Q: What is the target, and where is its site?

A: It is the MPN domain of the UPF0758 protein CBUD_1789 from Coxiella burnetii. The site spans a helical face, neighboring strands and adjoining loops.

Q: The target sequence is: QLGCTQDAQQLLYAQLRHHESEVFACLFLDNRHRIIQFEKLFYGSINQASVHPREIIKRALYHNSAALIVAHNHPSGVPDPSQADRAATTHLKEALALIDVRLLDHIIIGDRNSFSFAESGLL

The starting antibody Fv, numbered sequentially along each chain, is: VH: QITLKESGPTLVKPTQTLTLTCTFSGFSLSEPYILASWIRQPPGKALEWLASIVTEDMILNNPSLKSRLTVTKDTSKNQVVLTMTNMDPVDTATYYCARLLGKKGSTEDGNIWGQGTLVTVSS VL: DIQMTQSPSSLSTSVGDRVTITCRASQDIHNDLAWYQQKPGKAPKLLIYAASKLLSGVASRFSGSGSGTDFTFTISSLQPEDVATYFCQQHKTTPWTFGQGTKLEIK

Backbone model:
């Protein structure tokens, strides 16, 4: 639901905002969008080459996930998505769809606020 | 000044259900970006994370204990409650509540622990 | 689950000495490691996060280093108030897990 996505922003903010470099993380969710697991997967600049759908899919299948929320931080503090962020998100969404896993959102964490791909119509 | 205090029984019989309450003072649980946690420490052993809660829809659980744990948050009483079913002597531990770090590098916003309460499970 | 193993389990040394404690993770956790101090009868207190970042208000004699699986916590010059048990904790993947602790005493 919408409230679940907004609550996820609070959790992800708390977990990611302190990192001084970019970190990409996943919330693995069941069919009722309850959290199964939280994992930080990739460290360093986030783009299509560094966000590996194969690795995310392996973890999603391991947890028997029905859906994911993904997130990363911008150490600059500005949560607006780059072109690289948008490309990586599209690529990941397409890959997950092949195994019937829904990408519910991609959340970018800044210093004081966050950006939601879903709420902004970019998902 | 923010403080957290655990309260509840100190002696529980095997198979009974434990209920512990964490009361926050000097801070409102209705504030955003708060991750409240329960952690326990068996005598002479490592700390073990049990669960963390942002909202009743956004809860992280230790998978090994998930079936026995319920965590709720009551913002009107400024309390977080842990319920753990089917207690066993191996569950004897000091139980802590904590607020995890929310702001970058600031001790005032996170990682504040209660004093802990020892719960003994014995016949 | 990621297992955290500390060494040594206990340590006795003199005021002013350099103290070194190590922590090993069972799998790569990059820099997602925290160090806590727990004084007798007290709750743990976070000192270091992200392997090397001192929390605000923590004395500069405390430091951390390492990445991947091998991490080191250092007290540059031991003070009497540093008598405590020290724990590492990984914050990469749930369940978040802790080392068994290193008990530090003064001779």
């Amino acid at each position: 639901q919408l409230g679940c996505t907004q609550d996820a922003q609070q959790l992800l903010y708390a977990q990611l905002r302190h990192h001084e470099s970019e970190v990409f993380a996943c919330l693995f969710l069941d069919n009722r969008h309850r959290i199964i697991q939280f994992e930080k997967l990739f460290y360093g600049s986030i783009n299509q080459a560094s966000v590996h759908p194969r690795e995310i899919i392996k973890r999603a299948l391991y947890h028997n996930s029905a859906a994911l929320i993904v997130a990363h931080n911008h150490p600059s503090g500005v949560p607006d998505p780059s072109q690289a962020d948008r490309a990586a998100t599209t690529h990941l969404k397409e890959a997950l769809a092949l195994i019937d896993v829904r990408l519910l959102d991609h959340i970018i964490i800044g210093d004081r606020n966050s950006f939601s791909f879903a709420e902004s119509g970019l998902l | 000044q923010i403080t957290l205090k655990e309260s509840g029984p100190t002696l529980v019989k095997p198979t009974q259900t434990l209920t512990l309450t964490c009361t926050f003072s000097g801070f409102s649980l209705s504030e955003p970006y708060i991750l409240a946690s329960w952690i326990r420490q068996p005598p002479g052993k490592a700390l073990e994370w049990l669960a963390s809660i942002v909202t009743e829809d956004m809860i992280l659980n230790n998978p090994s204990l998930k079936s026995r744990l319920t965590v709720t948050k009551d913002t009107s009483k400024n309390q977080v409650v842990l319920t753990m079913t089917n207690m066993d002597p191996v569950d004897t531990a000091t139980y802590y509540c904590a607020r995890l770090l929310g702001k970058k590098g600031s001790t005032e916003d996170g990682n504040i622990w209660g004093q802990g309460t020892l719960v003994t499970v014995s016949s | 689950d990621i297992q955290m193993t500390q060494s040594p389990s206990s340590l006795s040394t003199s005021v002013g000495d350099r103290v070194t404690i190590t922590c090993r993770a069972s799998q790569d956790i990059h820099n997602d490691l925290a160090w806590y101090q727990q004084k007798p009868g007290k709750a743990p207190k976070l000192l270091i996060y992200a392997a090397s970042k001192l929390l605000s208000g923590v004395a500069s004699r405390f430091s951390g280093s390492g990445s991947g699986t091998d991490f080191t916590f250092t007290i540059s010059s031991l003070q009497p108030e540093d008598v405590a048990t020290y724990f590492c904790q990984q914050h990469k993947t749930t369940p978040w897990t802790f080392g068994q602790g290193t008990k530090l005493e003064i001779k």

What kind of evidence is there?

A: All structures and binding changes here are computational predictions, not experimental observations.

Q: Is the effect of heavy-chain P32->K, Y33->G, L101->D and S106->E on affinity positive, negative, or null?

A: Slightly positive, by prediction, so this mutant becomes the working design. In CDR-H1, G33 gives up the tyrosine's packing against target Q10 and Y13 but keeps the backbone hydrogen bond to Q10, which needs no side chain. Heavy-chain 32 still grazes target Q10; in CDR-H3, 101 still grazes target A14 and 106 makes no lasting contact. These contacts don't explain the gain.

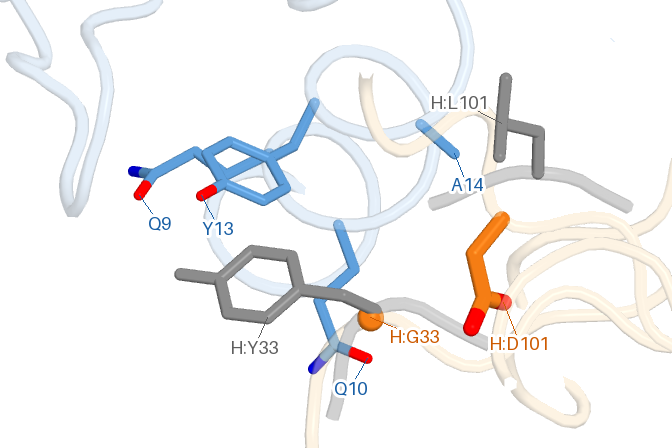
Heavy-chain Y33->G and L101->D, with old side chains gray, new ones orange, and target Q9, Q10, Y13 and A14 blue. In every panel, a dashed line is a polar contact in that particular model; a bond that most other predictions lack is treated as absent in the text.

Q: What do heavy-chain M58->I, L100->F and D101->L with light-chain D32->H do to the interaction?

A: They loosen it in the model and are dropped. In CDR-L1, H32 keeps a hydrogen bond to target Y43 but loses aspartate's bond to target H19 and salt bridge with target K40. In CDR-H2, I58 trades target C4 and I35 for L2. Both CDR-H3 positions stay marginal. Losing the charge pair plausibly hurts, though no swap is isolated.

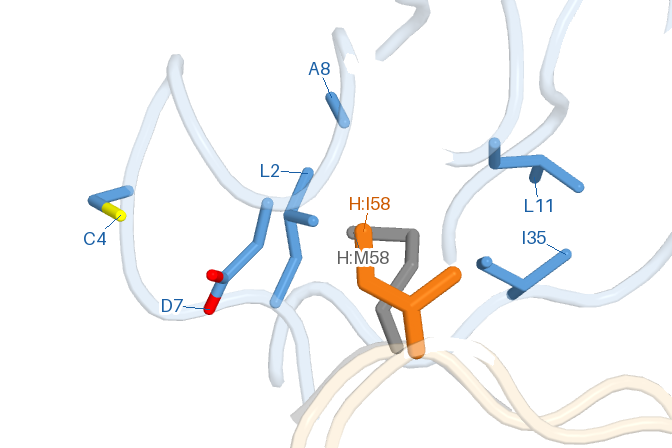
Heavy-chain M58->I among target L2, C4, D7, A8, L11 and I35.

Q: True or false: heavy-chain K32->H with light-chain Y49->H makes a weaker binder.

A: True, it is predicted to be weaker, and the working design stands. Heavy-chain H32 gains a hydrogen bond to target Q10 while heavy-chain G33 loses its own. In the light-chain framework, the smaller ring at 49 loses tyrosine's packing against target H18.

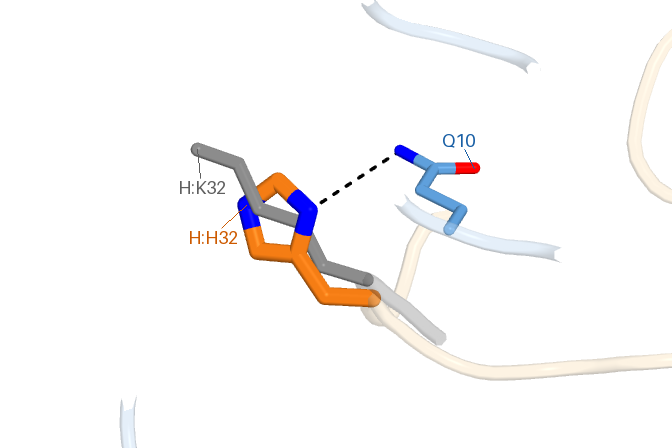
Heavy-chain K32->H beside target Q10.

Q: Imagine a mutant differing only by heavy-chain D101->S and light-chain N31->R. How does its affinity compare?

A: Predicted affinity is comparable, and neither swap is kept. Heavy-chain S101 exchanges a brush with target A14 for a backbone hydrogen bond to target R17, while R31 in CDR-L1 loses only faint contacts with target H19 and Y43.

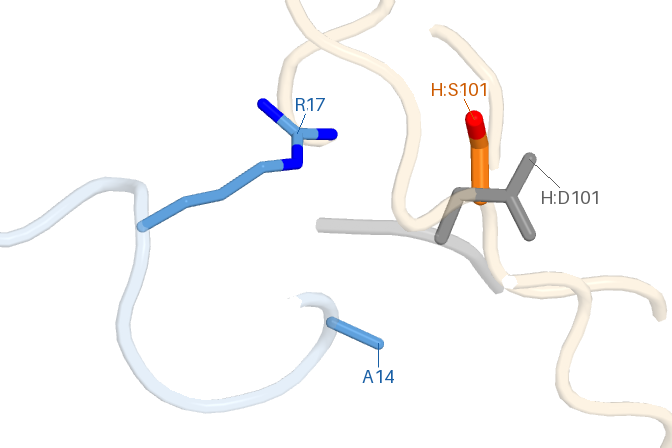
Heavy-chain D101->S near target A14 and R17.

Q: Which way does affinity move with heavy-chain G33->Q, L35->F and M58->W plus light-chain P95->Q?

A: The computed effect is strongly negative, so the mutant is discarded. Heavy-chain W58 leaves target L11, reaches L27, L29 and I69, and hydrogen-bonds to D7. In CDR-H1, F35 adds target A14, while Q33 loses the backbone bond to target Q10. Position 95 in CDR-L3 still skims target Q37, but its neighbors lose bonds to target Q37 and K40. The added bulk may unseat that loop.

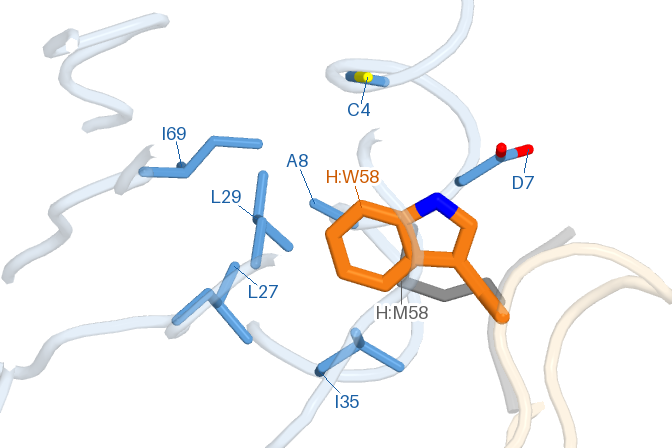
Heavy-chain M58->W with target D7, L27, L29, I35 and I69.

Q: Say what heavy-chain S30->A, D57->K, G105->P and E108->G do to the interaction.

A: They tighten it slightly in the prediction, and all join the working design. In CDR-H2, D57 puts a negative charge near target D7; lysine only grazes D7, so relief of repulsion is one possible benefit. In CDR-H3, P105 now brushes target A14 and R17, and heavy-chain E106 gains a salt bridge with that arginine. Heavy-chain 30 and 108 stay off the interface.

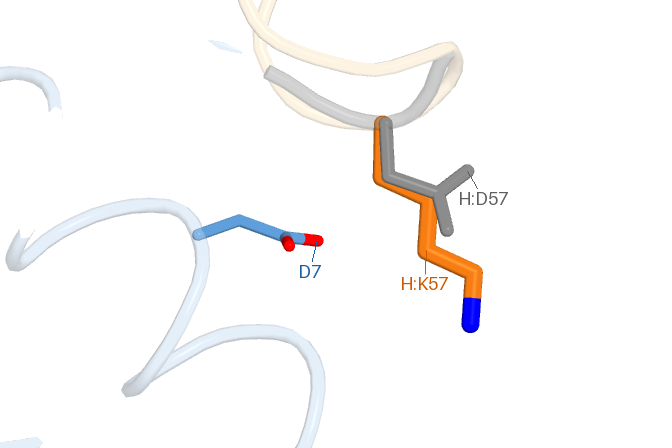
Heavy-chain D57->K beside target D7.

Q: True or false: heavy-chain K32->E and G108->D with light-chain H30->G and W96->V weaken binding.

A: True, predicted binding is far weaker, and none is kept. Light-chain G30 loses histidine's packing on target Y43, and V96 in CDR-L3 loses tryptophan's on target Q15. Heavy-chain 32 still rests on target Q10 and heavy-chain 108 remains free, but the salt bridge to target R17 disappears. Removing both rings together may contribute.

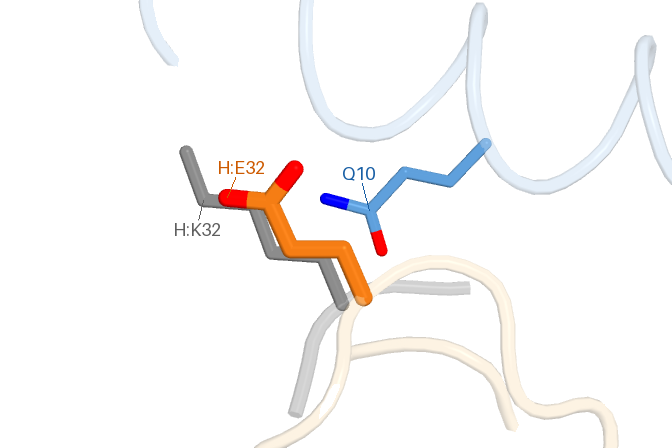
Heavy-chain K32->E beside target Q10.

Q: Suppose the swaps are heavy-chain T55->R, M58->L and L60->E with light-chain T94->H. How does affinity compare?

A: It is predicted to be far lower, so the working design stays. The mutant cannot be placed reliably, leaving its contacts unknown. Beforehand, heavy-chain T55 hydrogen-bonds to target D7, heavy-chain M58 and L60 cover target L11 and I35, and light-chain T94 bonds to target Q37 and F38. Putting a charge on that hydrophobic patch, or removing threonine's hydroxyl beside the strand, could be costly.

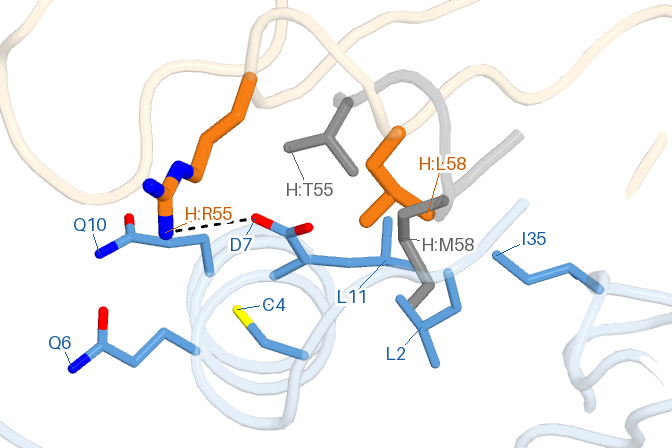
Heavy-chain M58->L and T55->R with target D7, Q10, L11 and I35.

Q: Is the effect of heavy-chain K32->Y and T55->Y with light-chain K92->Q and W96->L positive, negative, or null?

A: Negative in the model, so they are set aside. Heavy-chain Y32 adds target Y13, and heavy-chain Y55 adds packing while shifting its hydrogen bond from target D7 to Q10. Light-chain Q92 keeps the bonds to target K40's backbone but loses lysine's packing on target K40 and Y43, and light-chain L96 leaves target Q15. The new aromatic contacts apparently don't offset the losses.

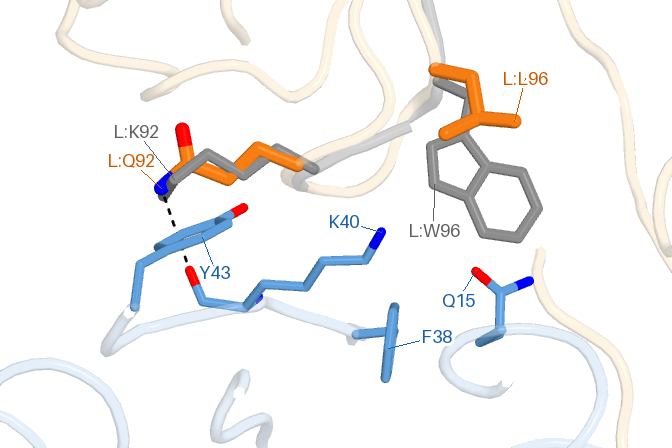
Light-chain K92->Q and W96->L with target Q15, F38, K40 and Y43.

Q: What do heavy-chain L100->D and light-chain W96->F do to the interaction?

A: They are predicted to tighten it, and both enter the working design. The light-chain ring moves from target Q15 to F38, an aromatic partner that may suit it better. Heavy-chain D100 gives up leucine's glancing contacts with target A14 and Q15, and heavy-chain framework K66 gains a bond to target I35's backbone. Either swap could be responsible.

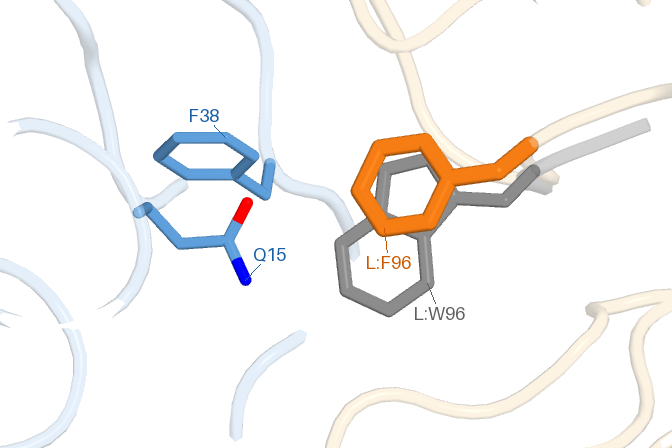
Light-chain W96->F with target Q15 and F38.

Q: True or false: light-chain H30->V and N31->I make a weaker binder.

A: False; modelled binding barely shifts, and neither is adopted. Valine lies against target Y43 as histidine does, suggesting that contact needs no ring. Light-chain I31 loses just a faint touch on the same tyrosine.

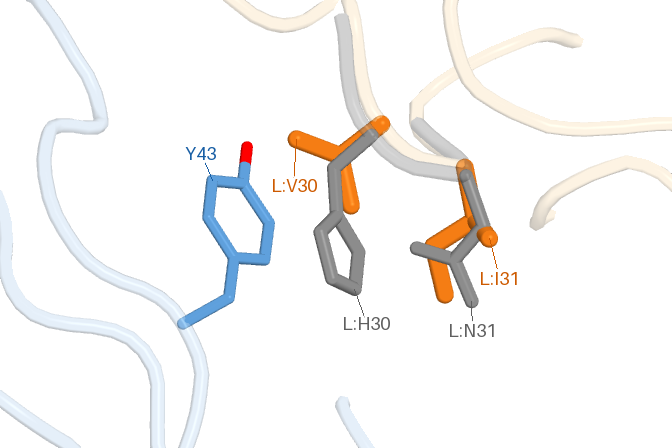
Light-chain H30->V and N31->I near target Y43.

Q: Picture the working design with heavy-chain G102->T and light-chain H30->Y. How does it compare?

A: Expected affinity is roughly unchanged, so nothing carries forward. In CDR-H3, T102 replaces glycine's backbone bond to target R17 with packing on target A14, perhaps an even trade. Light-chain Y30 preserves the contact with target Y43.

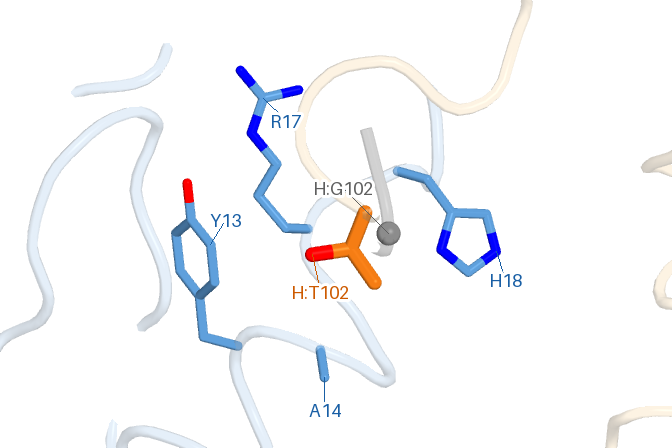
Heavy-chain G102->T with target Y13, A14, R17 and H18.

Q: Is the effect of heavy-chain L35->Q, G102->M and E106->T with light-chain F96->N positive, negative, or null?

A: Null, as computed, and the working design stands. Heavy-chain Q35 turns weak contacts into packing on target A14 and a hydrogen bond to Q15. Heavy-chain M102 trades the bond to target R17 for packing on A14 and H18, while heavy-chain 106 stays clear. Light-chain N96 loses target F38, a loss the new contacts may balance.

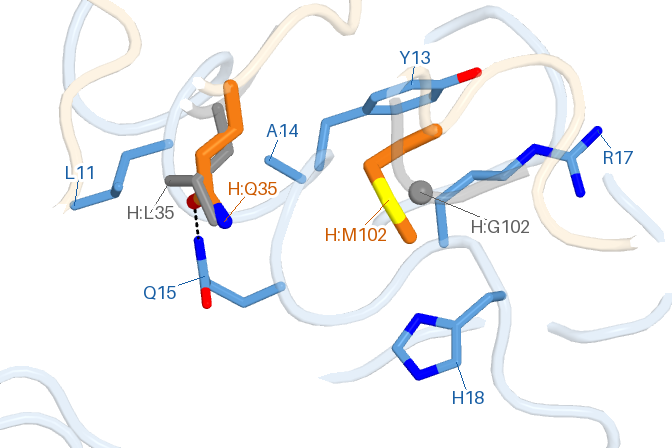
Heavy-chain G102->M and L35->Q with target L11, A14, Q15, R17 and H18.

Q: Say what heavy-chain K57->Y and D101->Q do to the interaction.

A: Nothing notable; the predicted interaction holds, and neither is kept. Heavy-chain K57 by now rests against target D7, whereas tyrosine just skims target D7 and H33. Heavy-chain 101 is out of contact either way. A positive charge at 57 thus seems optional.

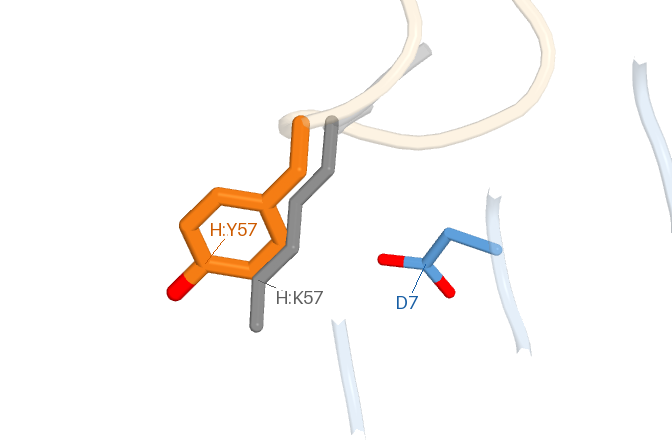
Heavy-chain K57->Y beside target D7.

Q: True or false: heavy-chain M58->V and K104->Y with light-chain H30->V and T93->D weaken binding.

A: False; computed binding hardly moves, and the working design remains. The shorter heavy-chain V58 keeps target D7 and L11 but loses A8 and I35, while heavy-chain 104 still grazes target R17. Light-chain V30 retains target Y43. Light-chain D93 brings a like charge near target E39 but gains a possibly compensating bond to target K40's backbone.

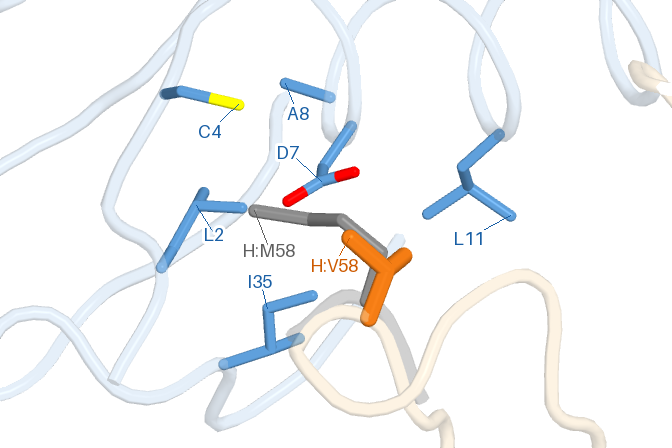
Heavy-chain M58->V among target D7, A8, L11 and I35.

Q: Imagine heavy-chain E56->P, D101->S and P105->K with light-chain N31->G. How does affinity compare?

A: It is comparable in the model, and none is retained. Heavy-chain K105 makes a backbone bond to target R17, where proline only brushes target H18. Heavy-chain 56 and 101 remain out of contact, and light-chain G31 loses a slight touch on target Y43. Elsewhere, a new salt bridge to target R17 comes with less CDR-H2 packing on the helix.

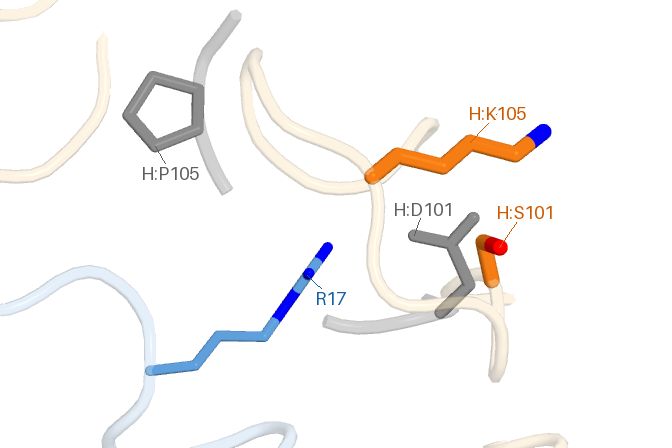
Heavy-chain P105->K and D101->S near target R17, with the old binder laid onto the new pose.

Q: Is the effect of heavy-chain T55->N with light-chain Y49->H positive, negative, or null?

A: Null by prediction, so neither is adopted. Heavy-chain N55 keeps the packing on target D7 and adds a hydrogen bond. Light-chain H49 meets target H18, which the tyrosine no longer reaches. The same swap loses that contact in the earlier mutant, so it seems to depend on context.

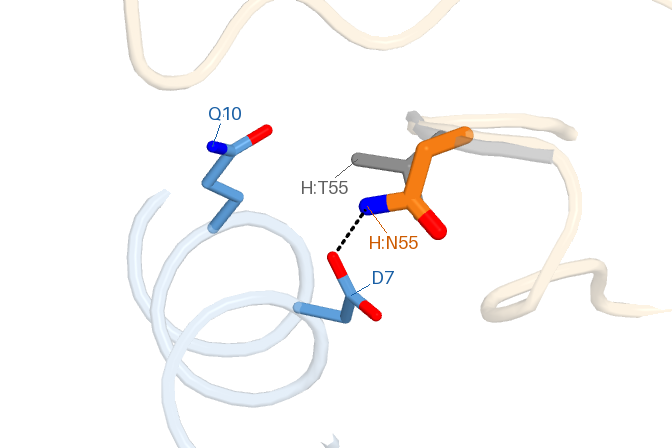
Heavy-chain T55->N with target D7 and Q10.

Q: Which design is best overall?

A: The working design that takes in heavy-chain L100->D and light-chain W96->F, predicted to bind far better than the start. It also carries heavy-chain S30->A, P32->K, Y33->G, D57->K, L101->D, G105->P, S106->E and E108->G, and its interface is modelled with confidence.

Its sequence is: VH: QITLKESGPTLVKPTQTLTLTCTFSGFSLAEKGILASWIRQPPGKALEWLASIVTEKMILNNPSLKSRLTVTKDTSKNQVVLTMTNMDPVDTATYYCARDDGKKPETGDGNIWGQGTLVTVSS VL: DIQMTQSPSSLSTSVGDRVTITCRASQDIHNDLAWYQQKPGKAPKLLIYAASKLLSGVASRFSGSGSGTDFTFTISSLQPEDVATYFCQQHKTTPFTFGQGTKLEIK

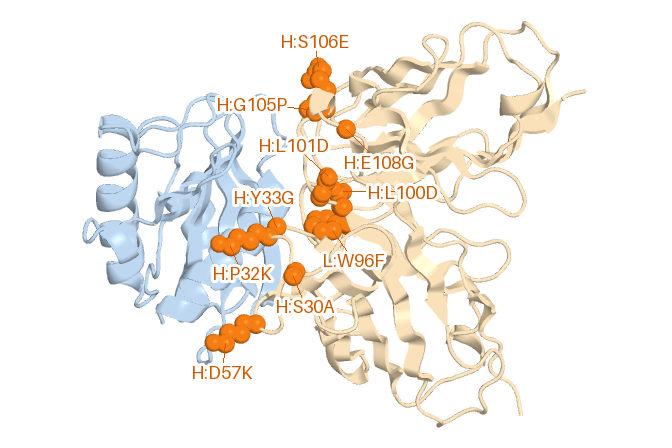
The whole final complex, with the target pale blue, the binder pale orange, and side chains that differ from the start as orange spheres.

Q: What does this target want from a binder?

A: Because the swaps come in groups, single-position preferences are inferences. On the heavy chain, the predictions favor moderately sized hydrophobic side chains at 54, 58 and 60, over target L11 and I35, and a non-acidic residue at 57 near target D7. CDR-H3 tolerates variety, and extra bonds to target R17 bring no reliable gain.

On the light chain, they favor aspartate at 32 against target K40, with K92 and T94 hydrogen-bonding along the target strand from Q37 to K40. Light-chain K53 pairs with target E20, and light-chain 30 can meet target Y43 with histidine, valine or tyrosine. Phenylalanine at light-chain 96 suits target F38, though asparagine is tolerated alongside other swaps.

The predictions disfavor combinations that put tryptophan at heavy-chain 58 or a charge at heavy-chain 60, replace light-chain D32 or T94, or strip the packing from light-chain 30 and 96 together.